# Varying a minibinder against a secreted protein from Mycobacteriaceae

Target sequence: MAITRAMAAAIAVTSTAIGLASPASADDQLDGDFNLVTDGPPTIWTVTTQCNAERTCGGTVATSRGWVGAISRVAGGPWTVERRGASTGWTCPDGSTGPADLLYSFDPVTLAGTVSAMSKPGVCNDPNPQQGQQPISLQPAAPSAPPKFLDGLIP

Starting minibinder, 89 residues: SLSDREVLKLMGKIVFMLLNKPKNLDEMIKELIEEMKKKGLNNEEIRETLERMRKFLRENFDFNGFGGKFTEKDFDELFEKAFKILDKQ

Here is the predicted structure of the unmutated complex.
């Protein structure tokens, strides 16, 4: 840290910033193959995004579990992915599964985050939806073959 | 022809346009079409690629999972604009 340049404290520098910190533009996009790290089996997420001048970003995630979704981020915020009604999104105490709404959220610097789930009514024989959350992260992975469900798109 | 990774990047640009609704939408669509032309596709092949991406995304996207930020109508209108721009090429 350039400590103090001035520190010049009294200066009305632009503050905070600090010629010291670079703009976040180099960290704005999220692209590549990642391992989604959870307590369960590994899943590969292949992510492609673009960002605008206001540092709002969006794109797609295609996963080794066979689904495609949107991923987005506003400046200063986390990367998020929403899935509604994921058919095996909730695991019951007896090991069976049922549908749940899922929200994935990742810190844009560390890529650590959480997945939050809300089960659909009736899952696990409970008429009331249940909520849960567990830690997750994205870790860079070696490039992998694209998901096979994309094979029919090329002319 | 386009590789699977190239198709995935094109789909990512389409989703970006749907989520962010940029003011320069027509320019972004033209750039997307030009990328396909640079890869050697003619207008018929580009139209077919766009139609296949439209079908794939409609079948595989959970429009409810985006918090209602765009509708199937918004999605269809983006592709119809892309076809109109392509027809002017």
């Amino acid at each position: 840290m350039a400590i103090t340049r001035a520190m010049a404290a009294a200066i009305a520098v632009t503050s905070t910033a600090i010629g010291l910190a670079s703009p976040a533009s180099a960290d704005d996009q999220l692209d590549g193959d990642f391992n989604l790290v959870t307590d369960g089996p590994p899943t590969i997420w292949t992510v492609t995004t673009q960002c605008n001048a206001e540092r709002t970003c969006g794109g797609t995630v295609a996963t080794s579990r066979g689904w495609v979704g949107a991923i987005s981020r506003v400046a200063g915020g986390p990367w998020t992915v929403e899935r509604r009604g994921a058919s095996t999104g909730w695991t019951c105490p007896d090991g069976s599964t049922g549908p749940a709404d899922l929200l994935y959220s990742f810190d844009p610097v560390t890529l650590a985050g959480t997945v939050s789930a809300m089960s659909k009514p009736g899952v696990c024989n409970d008429p009331n939806p249940q909520q849960g959350q567990q830690p997750i992260s994205l870790q860079p992975a070696a490039p992998s073959a694209p998901p096979k469900f994309l094979d029919g798109l090329i002319p | 022809s386009l590789s699977d990774r190239e198709v995935l990047k094109l789909m990512g640009k389409i989703v970006f346009m749907l989520l962010n609704k940029p003011k320069n939408l027509d320019e972004m669509i033209k750039e997307l079409i030009e990328e396909m032309k640079k890869k050697g596709l003619n207008n018929e092949e580009i139209r077919e690629t766009l139609e296949r991406m439209r079908k794939f995304l409609r079948e595989n996207f959970d429009f409810n999972g985006f918090g209602g930020k765009f509708t199937e109508k918004d999605f269809d209108e983006l592709f119809e604009k892309a076809f109109k721009i392509l027809d002017k090429q």

The site on this secreted protein has two parts. Strands form a surface that includes target T46 to N52, G58 to T60, V68 to A70, and the charged E82, R83 and R84. Near the target's C-terminus, F149, L150, L153 and I154 form a hydrophobic patch around the acidic D151. The binder meets the site with helix 1, helix 3 and the loop after helix 3.

Every structure and binding effect here is computed, and none of these binders has been made or assayed. Each variant is built on the running best, initially the starting design, and compared with it.

## G12L, D62E and F66H

Binder G12, in helix 1, grazes target T48 and G58 to T60. In the binder's loop, D62 hydrogen-bonds to the backbone of target R84, and F66 rests on target A70.

When these mutations are introduced, predicted binding declines sharply, and they are dropped. The variant cannot be placed reliably on the target. Leucine may be too bulky for position 12, but its effect cannot be separated from the others.

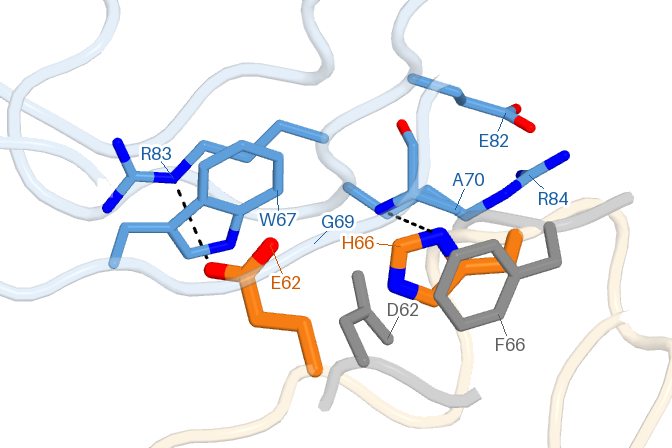
Binder F66H and D62E near target A70, R83 and R84, with old side chains gray, new ones orange and target residues blue. Here and below, any dashes link polar atoms that lie close in one sampled model; the text follows the consensus of the predictions, so the two can differ.

## L8S

Binder L8, in helix 1, lies against target T46 and L150.

Variant L8S is predicted to be affinity-preserving, and the running best keeps leucine. Serine hydrogen-bonds to target T48, which may offset the lost hydrophobic contact.

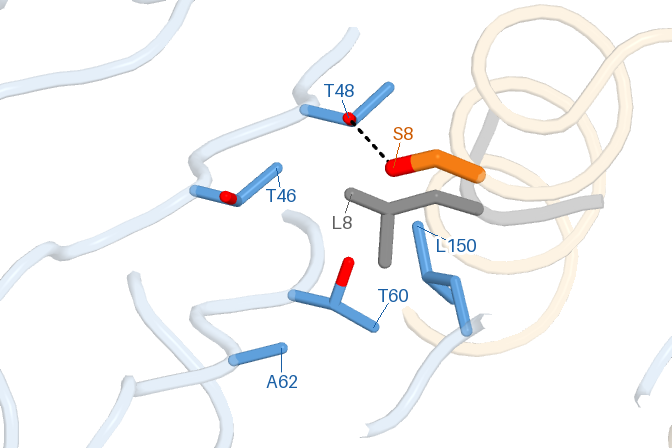
Binder L8S beside target T46, T48 and L150.

## V15Y, F16M and M28Q

In binder helix 1, V15 sits on target G59, T60 and A70, while F16 covers target Q50 to N52, C57 and G58. Binder M28, in helix 2, only brushes target Q50.

The predicted hold on the target is far looser, so the starting design stays. No dependable bound model emerges. Tyrosine plausibly overfills valine's space, and methionine lacks phenylalanine's broad ring, but neither mutation is examined alone.

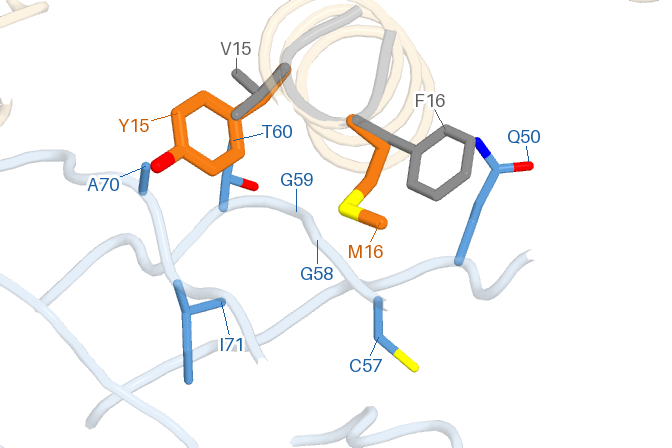
Binder F16M and V15Y, overlaid on the earlier design's pose, near target Q50, G58, T60 and A70.

## L2V, V15G and L19M

Binder L2, in the N-terminal loop, just reaches target I154. Along helix 1, V15 contacts target G59, T60 and A70, and L19 meets target G58.

This variant is predicted to bind the target worse and is set aside. Binder V2 settles against target I154 and M19 against target A70, but G15 scarcely reaches the strand. Glycine removes packing surface and tends to destabilize helices, making it the likeliest cause among the three.

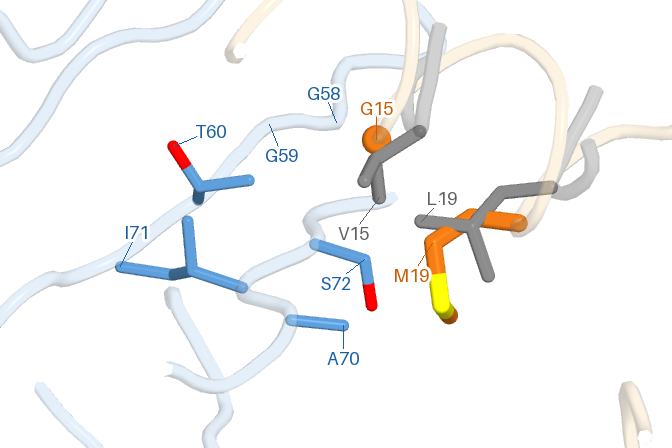
Binder L19M and V15G opposite target G58, G59, T60 and A70.

## D4I

Binder D4, early in helix 1, touches target P146 and places its negative charge near target D151.

Put simply, D4I is predicted to make this binder stick much more tightly, and it joins the running best. Isoleucine keeps the contact with target P146 and adds L150, L153 and I154. Elsewhere, binder M11, L19 and R52 gain contacts with target T60, A70 and I154, respectively. The mutation probably both removes a charge repulsion and gives the hydrophobic patch a matching partner.

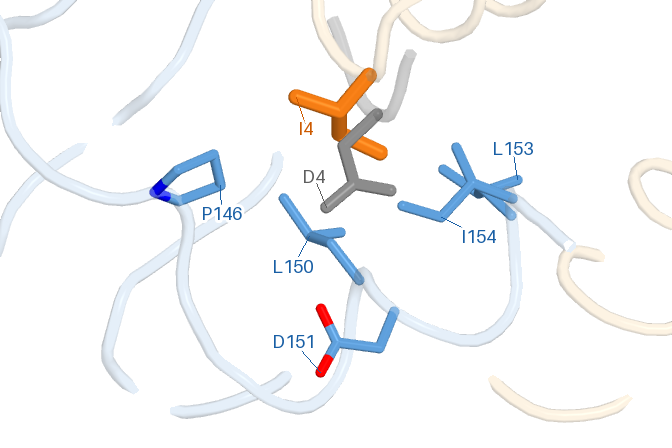
Binder D4I among target P146, L150, D151, L153 and I154.

## R5K, L8F and D62K

In binder helix 1, R5 forms a salt bridge with target D33 and bonds to the target S144 backbone, while L8 touches target L150 and bonds through its backbone to target T48. Binder loop residue D62 pairs backbones with target V68.

With these mutations, predicted binding holds steady, and none is kept. Binder F8 spreads over target T46 to T48, T60 to A62 and L150. However, K5 trades its polar bonds for contact with target P146, and K62 finds no lasting partner. Gains and losses may cancel.

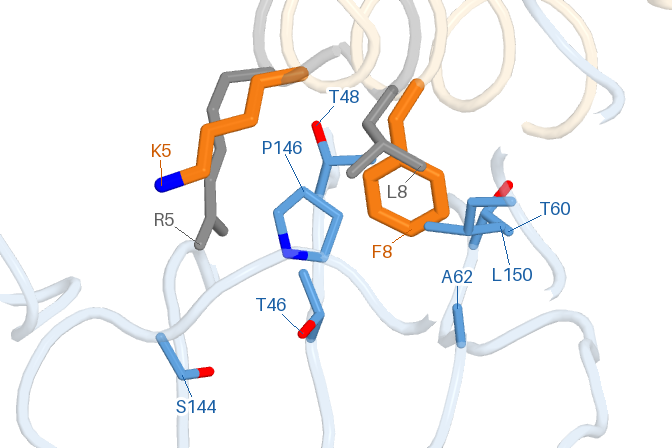
Binder L8F and R5K near target T46, T60, P146 and L150.

## N60R

Binder N60, at the end of helix 3, leans on target F149.

When N60R is introduced into the running best, predicted binding improves, and the mutation is carried forward with D4I. Arginine lies along target V68, forms a backbone-to-backbone hydrogen bond with it, and also bonds to the backbone of target D151. Bridging the two parts of the site may help, as may the backbone pairing itself.

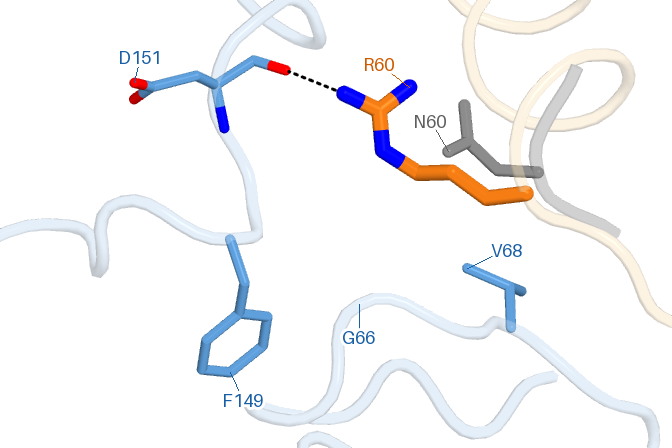
Binder N60R with target V68, F149 and D151.

## N64K

Binder loop residue N64 rests against target R84.

Variant N64K is computed to be affinity-preserving and is not adopted here. Lysine hardly meets target R84, as might be expected of two positive side chains, and the loop loses its backbone bonds to target E82. Those contacts seem to contribute little.

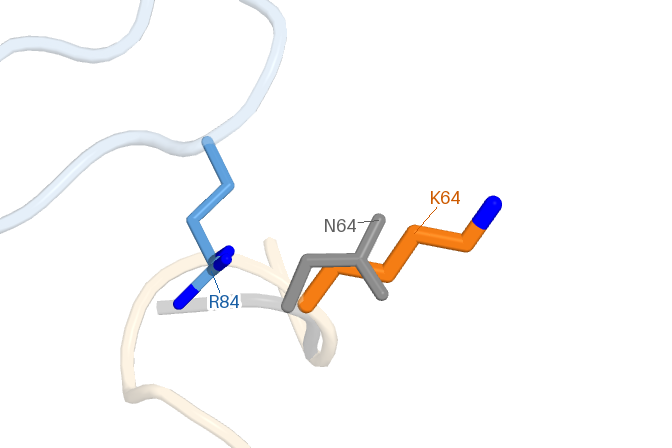
Binder N64K beside target R84.

## F56Y

Binder F56, in helix 3, nestles among target V68, L150 and L153.

The modelled hold is neither tighter nor looser, so phenylalanine stays. Tyrosine keeps these contacts and adds a hydrogen bond to the target F149 backbone. That bond may only repay the cost of taking a hydroxyl out of water.

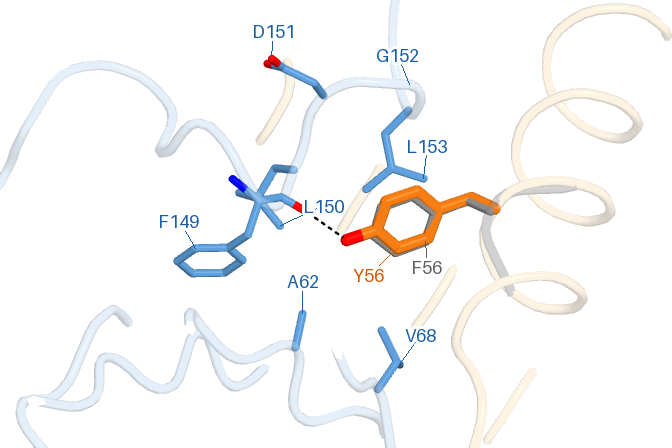
Binder F56Y among target V68, F149, L150 and L153.

## F56V

The same binder ring, lying against target V68, L150 and L153, now gives way to a small branched side chain.

With F56V introduced, predicted affinity holds steady, and the running best is unchanged. Valine touches target G152 and L153 but no longer V68 or L150. An aromatic ring appears dispensable here.

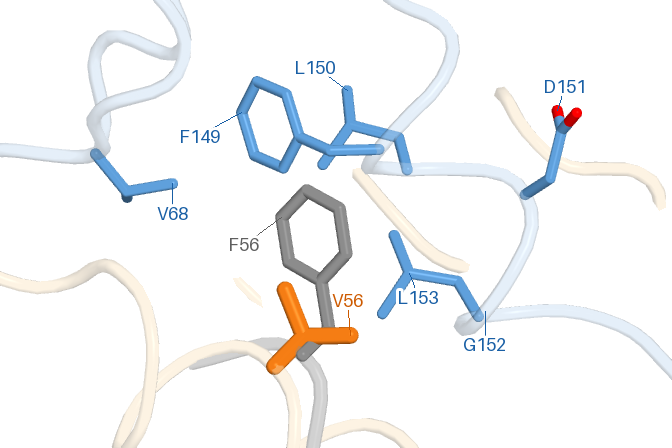
Binder F56V near target V68, L150, G152 and L153.

## R60L

Binder R60 links target V68 to the backbone of target D151.

The R60L variant is predicted to bind the target worse, so arginine remains. Leucine rests on target F149, as asparagine did, and the hydrogen bonds to target V68 and D151 disappear. Hydrophobic contact alone apparently cannot replace them.

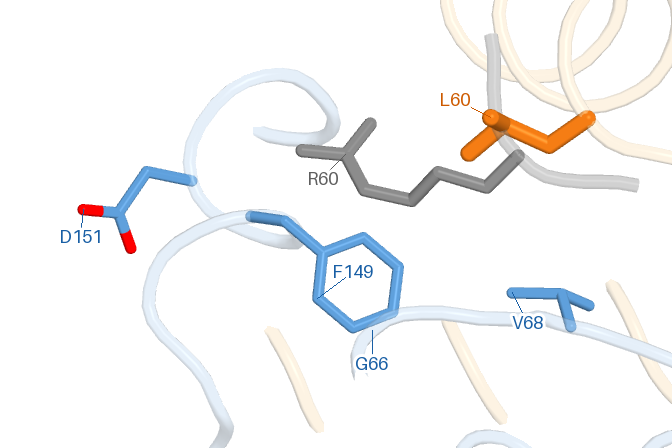
Binder R60L with target V68, F149 and D151.

## N64K, F66V and G67E

In the binder's loop, N64 touches target R84, and F66 lies on target A70 and S72. The backbones of binder F66 and G67 bond to target E82.

Together, these mutations are expected to make the binder stick more tightly, and all three enter the running best. Binder E67 forms a salt bridge with target R84, while K64 and V66 make only glancing contact. Since N64K alone changes little, the new charge pair is the likely explanation, although G67E is not separated from F66V.

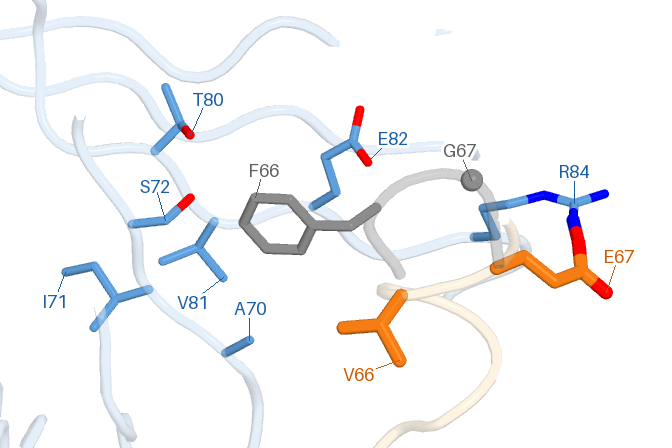
Binder F66V and G67E near target A70, S72, E82 and R84.

## R60Y

Binder R60, still bonded to the backbones of target V68 and D151, is replaced by tyrosine.

When R60Y is introduced, predicted binding stays level, and arginine is retained. Tyrosine loses the bond to target D151 and leans on target F149, but unlike leucine it preserves the backbone pairing with target V68. That pairing may matter more than the positive charge.

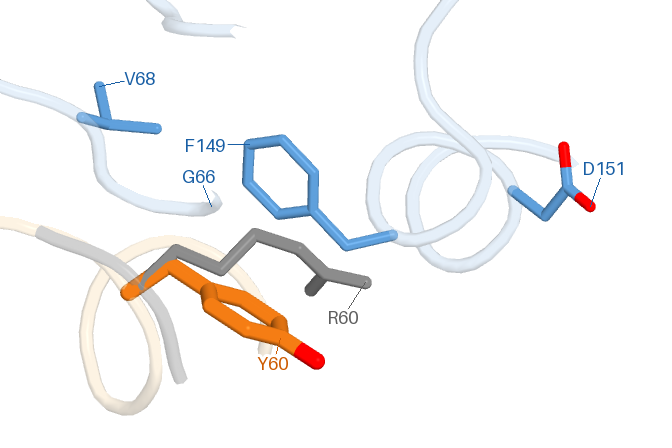
Binder R60Y with target V68, F149 and D151.

## F56G, R60Y and F61H

Binder F56 contacts target V68, L150 and L153, and R60 engages target V68 and D151. Binder F61, just past helix 3, covers target V68 to A70.

This variant is predicted to be strongly affinity-lowering and is discarded. Binder Y60 keeps the backbone pairing, but G56 and H61 nearly lose touch with the target. Because R60Y alone is tolerated, the damage probably comes from lost hydrophobic packing at position 56, position 61 or both.

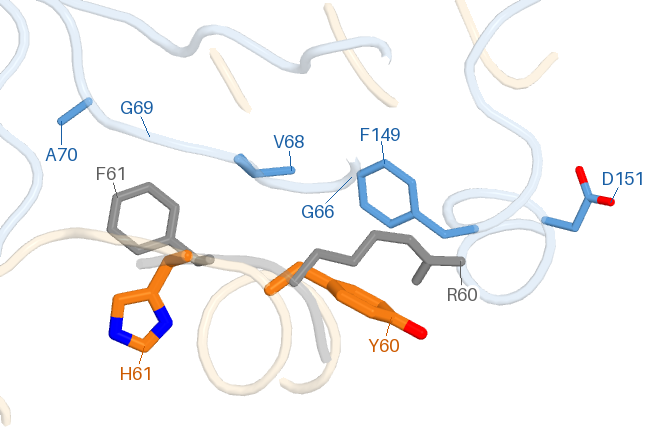
Binder R60Y and F61H near target V68, G69, A70 and F149.

## M28L, R60N and K69L

Binder M28 in helix 2 and K69 in the loop skim target Q50 and S72, respectively. Binder R60, bonded to target V68 and D151, returns to asparagine.

The predicted hold is about the same, and the running best stands. Neither leucine makes a persistent contact. Binder N60 touches target F149 and now also pairs backbones with target V68, which may explain why giving up arginine costs little in this setting.

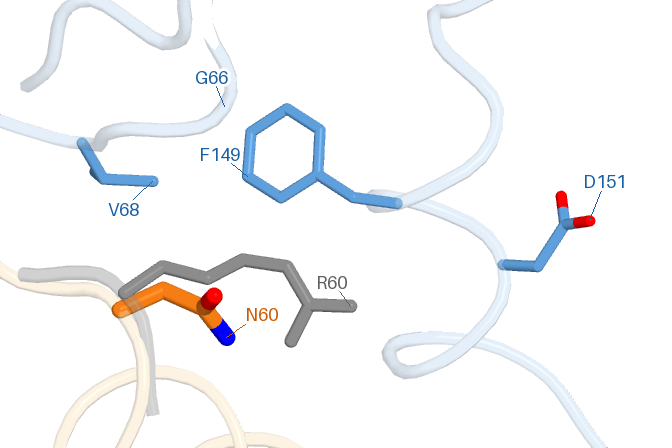
Binder R60N with target V68, F149 and D151.

## The resulting design

The best design overall carries D4I, N60R, N64K, F66V and G67E, and is predicted to bind far better than the start.

Final sequence: SLSIREVLKLMGKIVFMLLNKPKNLDEMIKELIEEMKKKGLNNEEIRETLERMRKFLRERFDFKGVEGKFTEKDFDELFEKAFKILDKQ

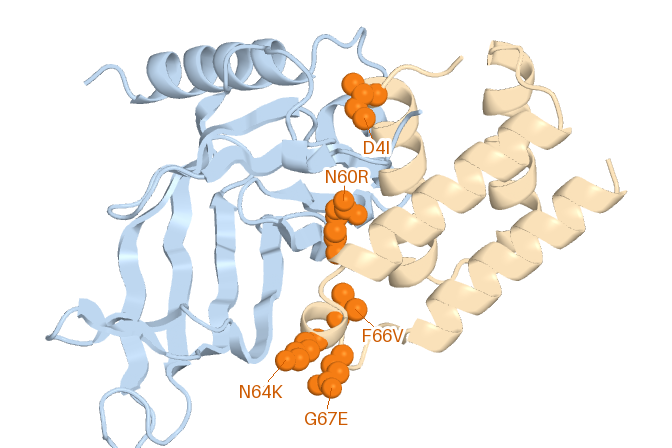
The final complex, with the target pale blue, the binder pale orange and side chains that differ from the start as orange spheres.

## What this target wants from a binder

The predictions favor hydrophobic side chains against target L150, L153 and I154, supplied by binder I4, V7, L8, M11 and F56. Position 4 gives the clearest lesson, with isoleucine much preferred to aspartate near target D151. Position 8 tolerates serine, and position 56 accepts tyrosine or valine.

On the strands, the favored designs keep binder G12, a compact V15, and the rings of F16 and F61, although the evidence comes from combined mutations. Binder position 60 fares best when its backbone pairs with target V68, which several side chains allow. An acidic residue at binder position 67 appears to suit target R84.

The predictions argue against a negative charge at binder position 4 and leucine at 60. More tentatively, they warn against adding bulk at 12 or 15, cutting 15 down to glycine, and stripping hydrophobic packing from 56 and 61 together.